Editing a nanobody against quinol monooxygenase YgiN

The target was quinol monooxygenase YgiN: MPVAVIGQFRLPPERLTEARGAMERVVTATLGEAGCLAYSYAEDVLDPGLIRVSELWESRAHLAAHFAAPHMARWQEERAALGLTGRQVTAYELGAAEAL

The starting nanobody, numbered sequentially along its chain, was: DVQLVESGGGLVQAGGSLRLSCAASGFTFSRSYMYWGRQAPGKGREWVSGISSSGGSAAYASSVKGRFTISRDNAKNTLYLQMNNLKPEDTALYYCAKKRQTITEDDYWGQGTQVTVSS

Predicted starting complex, target first:
């Protein structure tokens, strides 16, 4: 059962340029994980410092393995140092996909 | 139309080196995450290495880390994989891939280039 993750977190707006390297590293590594179909962080155009998170995984098991990955442990340390707050992510089990 | 054309494969002895190239067209290469995958005989596809659109970040499967180096030339729309200290278990069809843009698409990949490592 494929799983989507929709979420968000905040970084201080003045630190976004500094945080770009860390965000690129975790996204680049995550895209190589088994079962990772999509993984994206995006800045919200109306809310400086708000980062939107979009993910697609082949299964809950793949998502669970993601949380244990070494690059995620590194990201957790990096994001704490960068002042990340307000992290809120939710997983949704998906039915059939349809192109619109 | 997206096209990915791999080259540079061949037969090499263990311990040797090869450099793979992937010519890309039909999309904005400089804005795309790109990766190399491989498929060994009788096995499923395995992700090998990926690189951010700028080339500023790269990641590697544990089986190849320290031996393989991914790079890109955005001016030439070309992705590279430098493979050093090759081992028989690296024998596979190597393919260049572009990650999907939307949840309803599949990744795009080329036909691949064969790498065969003899012991």
């Amino acid at each position: 059962m494929p799983v989507a993750v929709i979420g968000q977190f905040r970084l201080p707006p003045e630190r976004l340029t500094e945080a770009r390297g860390a965000m690129e590293r975790v996204v680049t590594a995550t895209l190589g994980e088994a079962g990772c179909l999509a993984y994206s962080y995006a800045e919200d155009v109306l809310d400086p410092g708000l980062i939107r998170v979009s993910e697609l995984w082949e299964s809950r098991a793949h998502l669970a393995a993601h949380f244990a990955a070494p690059h995620m442990a590194r990201w957790q340390e990096e994001r704490a140092a960068l002042g990340l707050t307000g992290r809120q992510v939710t997983a949704y089990e998906l039915g059939a996909a349809e192109a619109l | 139309d997206v096209q990915l054309v791999e080259s540079g494969g061949g037969l090499v002895q263990a311990g040797g080196s090869l450099r793979l190239s992937c010519a890309a067209s039909g999309f904005t290469f400089s804005r795309s995450y790109m990766y190399w995958g491989r498929q060994a005989p009788g096995k499923g596809r395995e992700w090998v290495s990926g690189i951010s659109s700028s080339g500023g970040s790269a990641a590697y499967a544990s089986s190849v880390k320290g031996r393989f180096t991914i790079s890109r030339d955005n001016a030439k729309n070309t992705l590279y994989l430098q493979m050093n200290n090759l081992k028989p278990e690296d024998t596979a069809l190597y393919y260049c891939a572009k990650k999907r843009q939307t949840i309803t698409e599949d990744d795009y990949w080329g036909q691949g280039t064969q790498v065969t490592v003899s012991s």

All structures and binding outcomes here were computed, with no measured affinity behind them.

The first step made Thr102→Ser + Thr104→Leu in the binder's CDR3. Thr102 had no steady contact, while Thr104 rested on target Ala99. Against the starting design, predicted binding was stronger. Leu104 spread along target loop residues Ala97, Glu98 and Ala99, Ser102 stayed free, and binder Arg100 lost its hydrogen bond to the backbone of target Leu37. The larger nonpolar side chain plausibly buried more surface, though neither edit was tested alone. This design became the template, the base for further edits.

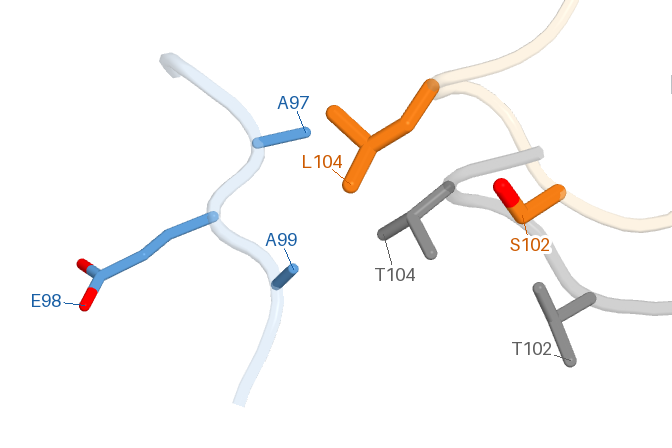
Thr104→Leu + Thr102→Ser near target Ala97, Glu98 and Ala99, with old side chains gray, new ones orange and target residues blue. Dashes in these pictures mark polar contacts in a single prediction; a bond that most other predictions lack is treated as absent in the text.

The next step tried Ala59→Glu + Lys99→Phe. Ala59 in CDR2 lay against target helix residues Thr28 and Ala29, and Lys99 in CDR3 hydrogen-bonded to the backbone of target Cys36. The pair was predicted to weaken binding greatly. No reliable complex emerged, but phenylalanine's side chain cannot donate that bond, and glutamate may have crowded the helix.

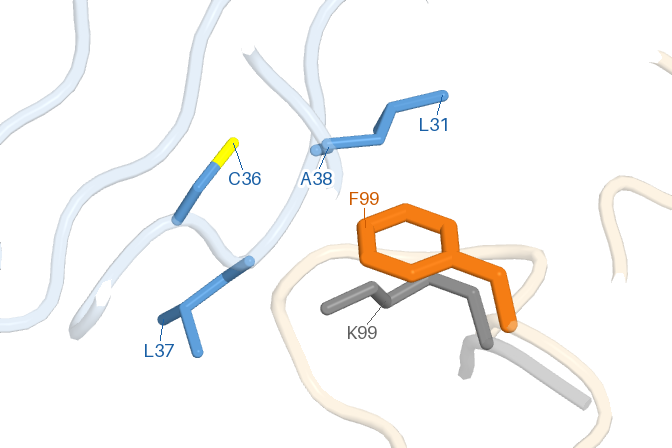
Lys99→Phe, overlaid on the earlier pose, beside target Leu31, Cys36, Leu37 and Ala38.

Ser52→Pro + Ser54→Gly + Ile103→Leu followed. In CDR2, Ser52 grazed target Glu24 and Thr28, and Ser54 hydrogen-bonded to that glutamate; in CDR3, Ile103 touched target Pro2 and Leu56. The edits compromised predicted affinity. Pro52 kept the faint contacts, Leu103 met target Leu37 and Leu56, and the backbone of binder Ser57 gained a bond to target Thr28. Gly54 lost its hold on the glutamate, one possible cause of the decline.

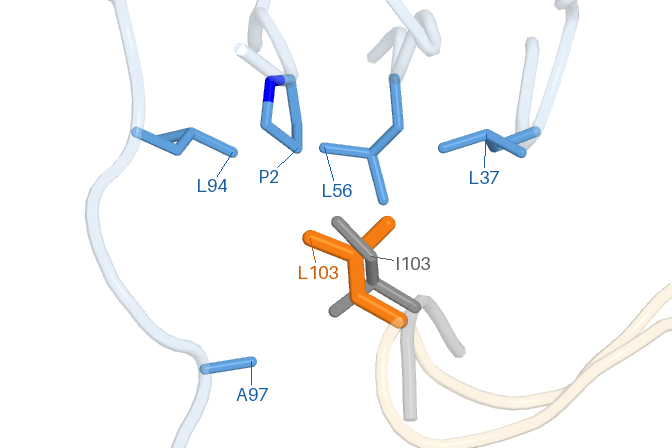
Ile103→Leu among target Pro2, Leu37, Leu56, Leu94 and Ala97.

The fourth step combined Ser52→His + Ser57→Asn + Arg100→Lys. Ser52 skimmed the target helix, Ser57 in CDR2 touched target Glu24, and Arg100 in CDR3 leaned on target Leu37. Per the model, the combination probably lowered affinity sharply. The nanobody could not be placed with confidence, perhaps because two enlarged CDR2 side chains lacked room beside the helix.

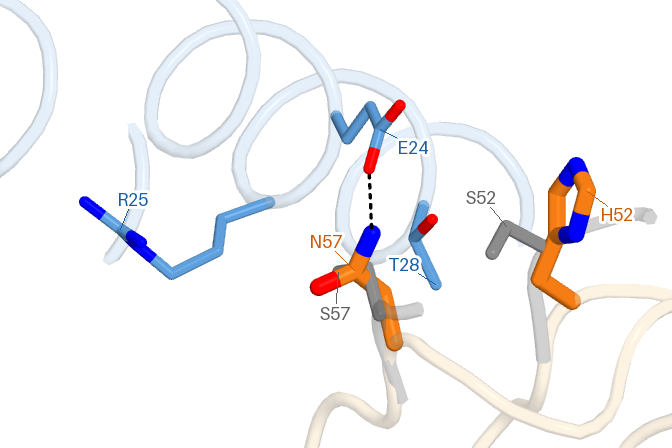
Ser57→Asn + Ser52→His beside target Glu24, Arg25 and Thr28.

Next came Gly56→Ile + Lys99→Arg + Arg100→Gln. Gly56 in CDR2 brushed target Glu24, Lys99 bonded to the backbone of target Cys36, and Arg100 touched target Leu37. Against the template, predicted binding was about equivalent, and the edits were not kept. Ile56 remained marginal, Arg99 bonded to the backbones of target Leu31 and Cys36, and Gln100 lost contact. Binder Gln101 now reached target Ala38 and the backbone of Tyr39, so gains and losses may have cancelled.

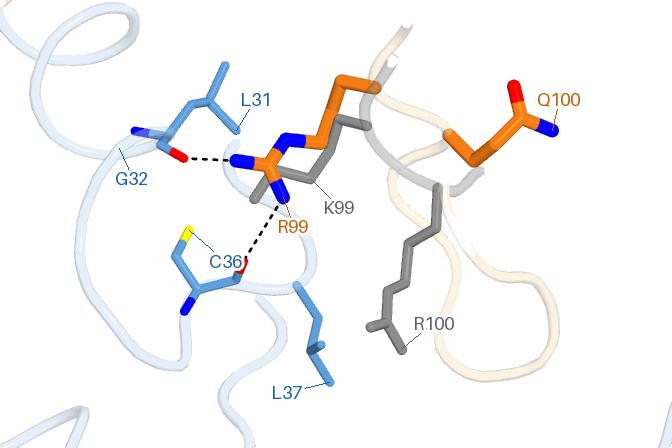
Lys99→Arg + Arg100→Gln near target Leu31, Gly32, Cys36 and Leu37.

The sixth step made the single edit Ser57→Ala, where the serine touched target Glu24. It improved predicted binding and entered the template. Ala57 nestled against target Glu24, Arg25 and Thr28. A hydroxyl is costly to strip of water, so a plain methyl group probably suited this close approach to the helix better.

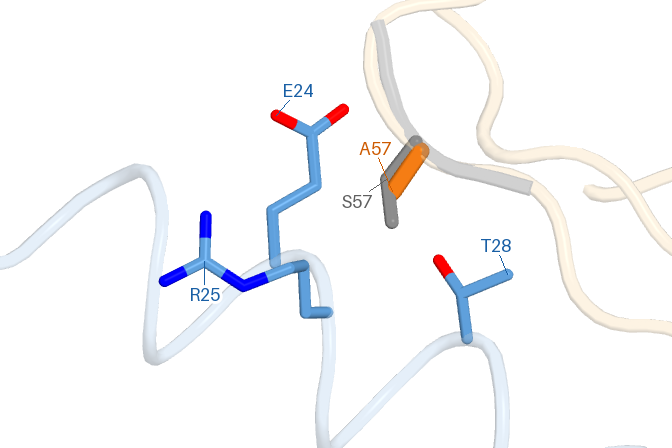
Ser57→Ala against target Glu24, Arg25 and Thr28.

Tyr33→Phe + Ile103→Leu + Asp106→Gly was then tried. Tyr33 in CDR1 lay on target Thr28 and Leu31, Ile103 touched target Pro2 and Leu37, and Asp106 in CDR3 had no lasting contact. These edits reduced the computed affinity. Phe33 kept the same neighbours, Leu103 touched only target Leu56, and Gly106 stayed free. The missing tyrosine hydroxyl or a floppier CDR3 could have been responsible.

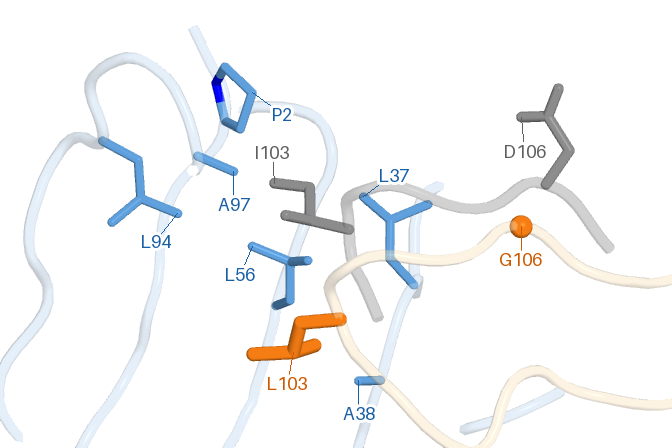
Ile103→Leu + Asp106→Gly with target Pro2, Leu37, Leu56 and their neighbours.

The eighth step paired Tyr33→Thr + Ala57→Gln. Both old residues met the target helix, Tyr33 at Thr28 and Leu31, and Ala57 at Glu24, Arg25 and Thr28. According to the model, affinity probably fell steeply. No dependable pose was found; losing the aromatic ring and lengthening a closely fitted side chain were both plausible causes.

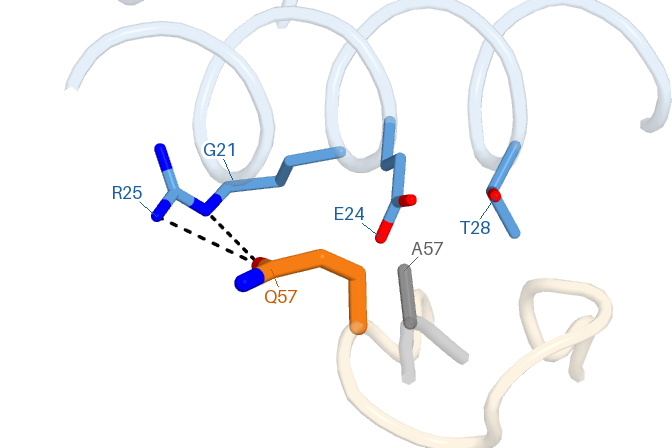
Ala57→Gln beside target Gly21, Glu24, Arg25 and Thr28.

The following step made Ala59→Lys + Leu104→Ile. Ala59 touched target Thr28 and Ala29, and Leu104 touched target Ala97 and Ala99. Compared with the template, modelled binding was far weaker. Lys59 retained only target Ala29, while Ile104 kept both partners. Such modest contact changes did not explain the size of the loss, although both long, charged replacements for Ala59 had now accompanied large declines.

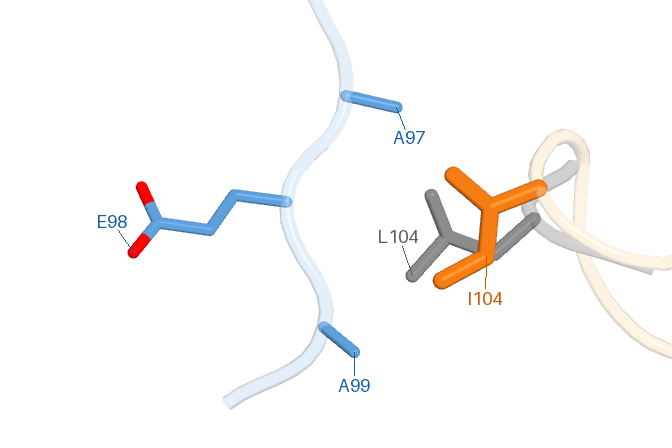
Leu104→Ile beside target Ala97, Glu98 and Ala99.

The tenth step introduced Gly56→Lys + Ala57→Arg + Ile103→Gly. Gly56 grazed target Glu24, Ala57 fitted against the helix, and Ile103 met target Pro2 and Leu37. The set severely weakened predicted binding, leaving the pose uncertain. Arginine was probably too large for the alanine's place, and glycine removed a hydrophobic side chain from CDR3.

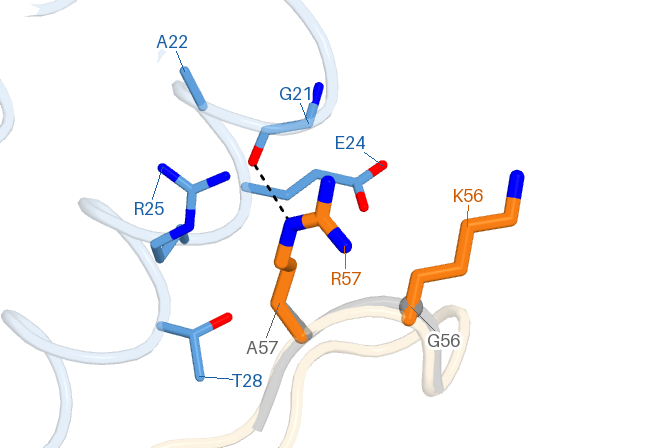
Ala57→Arg + Gly56→Lys near target Gly21, Ala22, Glu24, Arg25 and Thr28.

Ala57→Ser + Ser102→Thr + Leu104→Val came next. Ala57 touched target Glu24, Arg25 and Thr28, Ser102 was free, and Leu104 covered target Ala97 and Ala99. The edits compromised expected affinity. Ser57 gained a hydrogen bond to target Thr28 but lost Arg25, Thr102 stayed free, and Val104 traded target Ala99 for Glu98. Undoing the favourable alanine edit likely contributed.

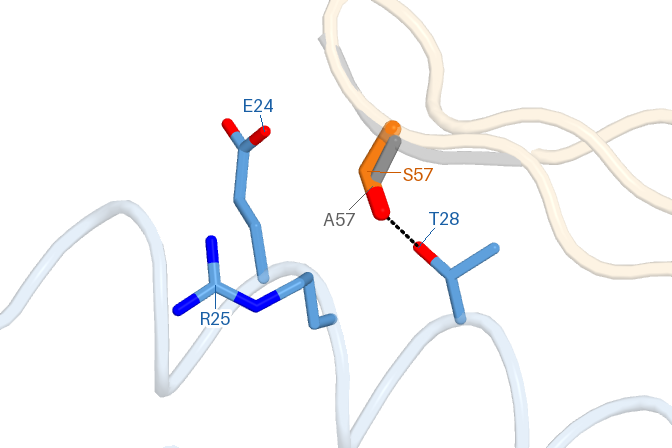
Ala57→Ser beside target Glu24, Arg25 and Thr28.

The twelfth step was Tyr33→Ile + Ser52→Asn + Leu104→Phe. Tyr33 lay on target Thr28 and Leu31, Ser52 hydrogen-bonded to target Glu24 in this template, and Leu104 met target Ala97 and Ala99. Per the model, these edits probably lowered affinity greatly. Without a trustworthy structure the cause remained open, since each edit reshaped a separate contact.

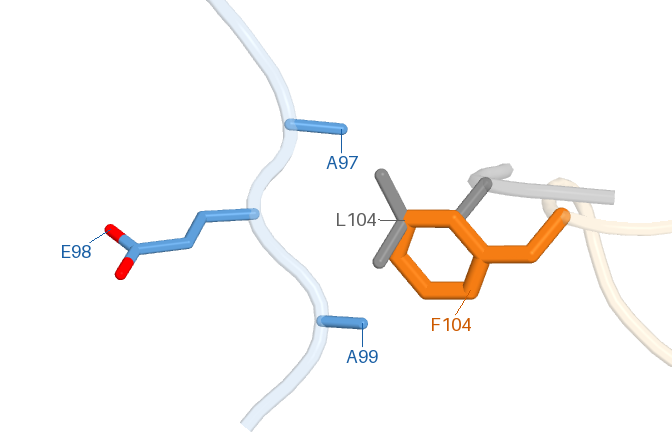
Leu104→Phe near target Ala97, Glu98 and Ala99.

Tyr33→Phe + Ser52→Met + Ala58→Asp addressed the side facing the helix. Tyr33 touched target Thr28 and Leu31, Ser52 bonded to target Glu24, and Ala58 in CDR2 skimmed target Thr28. Relative to the template, predicted binding was much weaker, and no convincing complex formed. Methionine could not replace the serine's hydrogen bond, and aspartate may have been unwelcome near the target's glutamate.

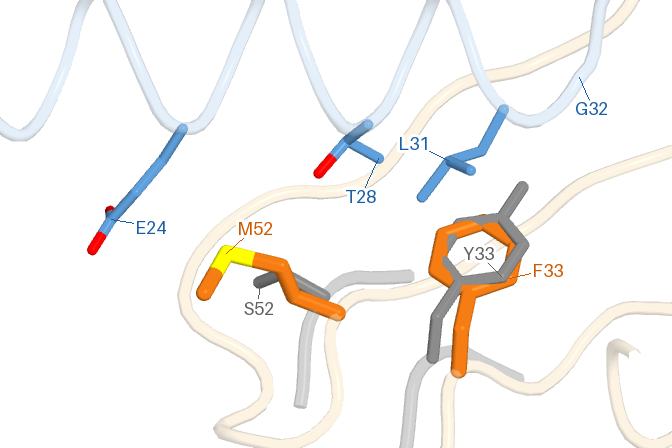
Tyr33→Phe + Ser52→Met with target Glu24, Thr28, Leu31 and Gly32.

The fourteenth step tested Ala57→Ser + Leu104→Val, altering the contacts with the target helix and with target Ala97 and Ala99 while keeping binder Ser102. The pair weakened predicted binding. Val104 held both partners, and Ser57 again bonded to target Thr28 while losing Arg25. The decline thus needed no threonine at binder position 102, and the added hydrogen bond apparently did not repay the lost packing.

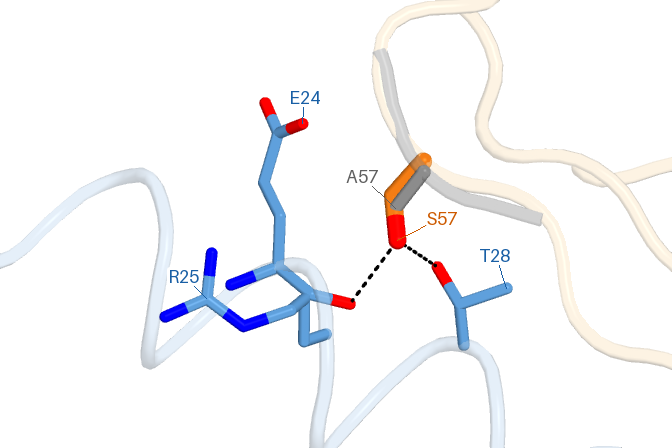
Ala57→Ser with target Glu24, Arg25 and Thr28.

Arg100→Glu + Ile103→Leu + Asp106→Pro then changed CDR3. Arg100 touched target Leu37, Ile103 touched target Pro2 and Leu37, and Asp106 was free. The edits boosted predicted affinity and were carried forward. Neither Glu100 nor Pro106 made steady contact, but Leu103 settled among target Pro2, Leu37, Leu56 and Ala97. Binder Gln101 also met target Leu31 and Ala38 and bonded to the backbone of Tyr39. Because the same leucine had appeared in two poorer designs, its fit probably depended on a loop shape set by the accompanying edits.

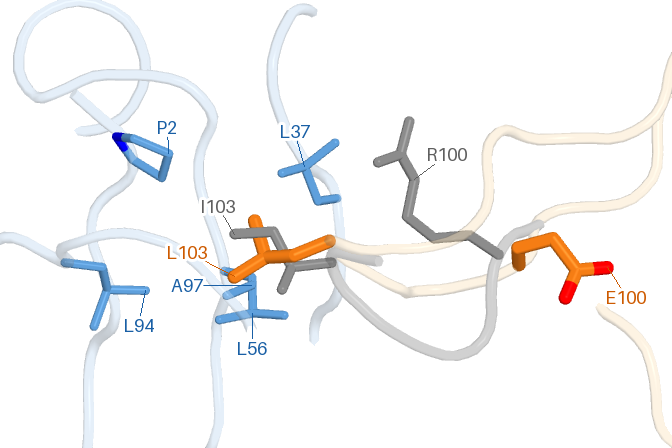
Ile103→Leu + Arg100→Glu with target Pro2, Leu37, Leu56, Leu94 and Ala97.

The sixteenth step made Ser53→Ala at a CDR2 position lacking steady contact. By the model's estimate, it probably did not alter affinity, and the template kept serine. Ala53 was likewise unengaged, suggesting that this hydroxyl mattered little.

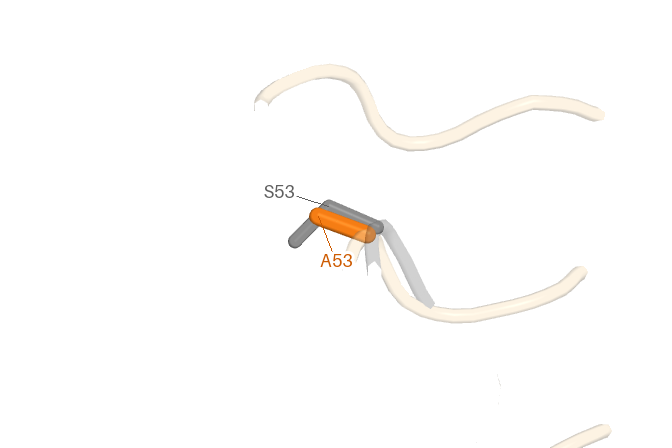
Ser53→Ala, with no target residue near enough to draw.

Ser102→Val replaced a CDR3 residue that now lightly brushed target Leu37. Against the template, computed binding was weaker. Val102 only grazed target Leu37 and Leu56, while binder Lys99 lost a hydrogen bond to the backbone of target Leu31. The branched nonpolar side chain may have shifted the loop without gaining useful packing.

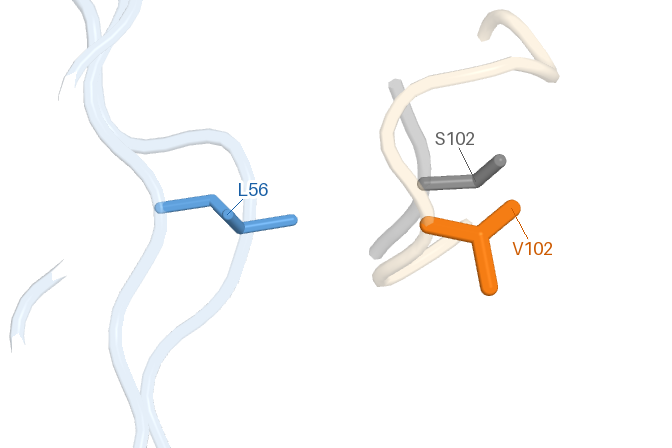
Ser102→Val near target Leu56.

The eighteenth step joined Gly50→Ser + Gln101→Leu. Gly50 in CDR2 scarcely reached target Thr28, whereas Gln101 touched target Leu31 and Ala38 and bonded to the backbone of Tyr39. The pair was predicted to weaken binding drastically and gave no reliable pose. Leucine lacked the amide needed for that bond, though crowding by Ser50 could also have contributed.

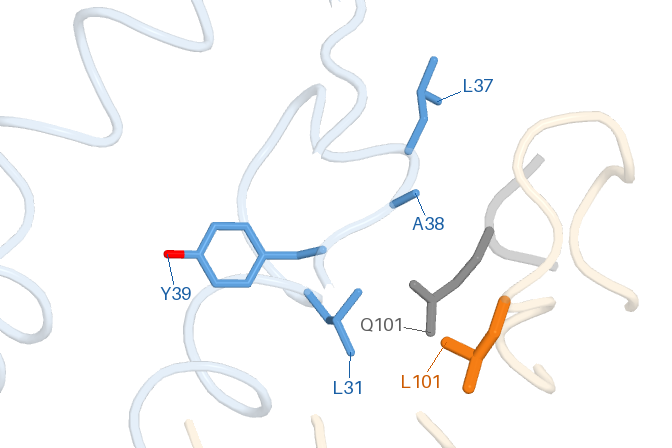
Gln101→Leu among target Leu31, Leu37, Ala38 and Tyr39.

Arg31→Tyr + Gly56→Arg + Glu105→Arg followed. Arg31 in CDR1 and Glu105 in CDR3 had no steady partners, and Gly56 brushed target Glu24. Per the model, the edits probably raised affinity, and they were kept. Arg56 lay against that glutamate and formed a salt bridge with it, while Tyr31 and Arg105 remained free. The charge pair was the likeliest explanation, although it was not tested alone.

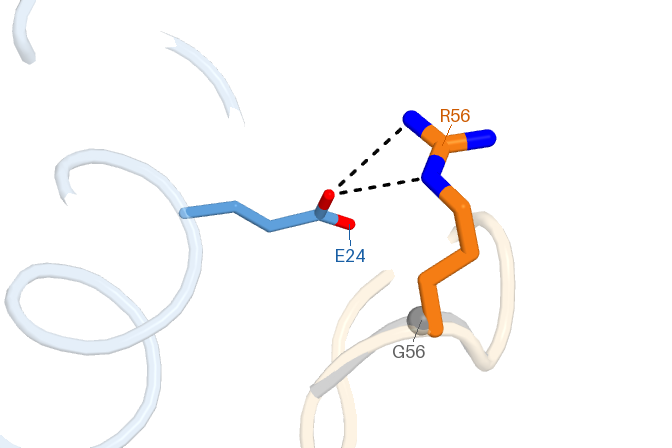
Gly56→Arg beside target Glu24.

This last template was the best design overall, predicted to bind far better than the start. It carried Arg31→Tyr + Gly56→Arg + Ser57→Ala + Arg100→Glu + Thr102→Ser + Ile103→Leu + Thr104→Leu + Glu105→Arg + Asp106→Pro.

Its sequence was: DVQLVESGGGLVQAGGSLRLSCAASGFTFSYSYMYWGRQAPGKGREWVSGISSSGRAAAYASSVKGRFTISRDNAKNTLYLQMNNLKPEDTALYYCAKKEQSLLRPDYWGQGTQVTVSS

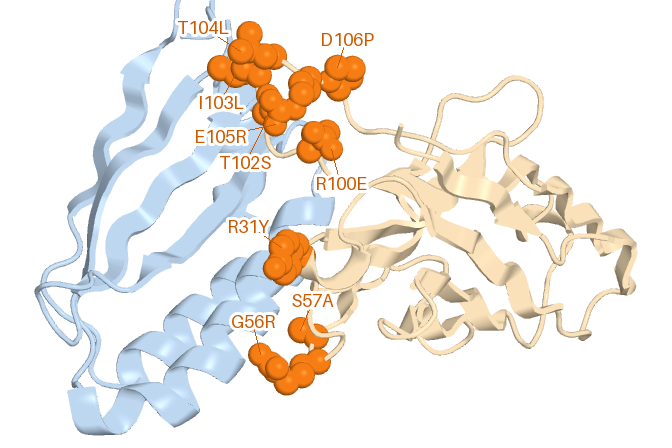
The whole final complex, with the target pale blue, the binder pale orange and side chains changed from the start as orange spheres.

Along the target helix, the predictions favored a close fit by binder Tyr33, framework Trp47 and the small Ala57 and Ala59, with Ser52, Ser54 and Arg56 offering hydrogen bonds and positive charge to target Glu24. In CDR3 they favored donors to the target backbone, Lys99 and Gln101, together with Leu103 in the hydrophobic patch around target Leu37 and Leu56, and Leu104 over target Ala97 and Ala99.

Single edits favored alanine over serine at binder position 57 and serine over valine at 102. On the less certain evidence of combined edits, the predictions argued against enlarging binder positions 52, 57 or 59, replacing Tyr33 or Leu104, removing the side chain at 54 or 103, and putting nonpolar residues at 99 or 101.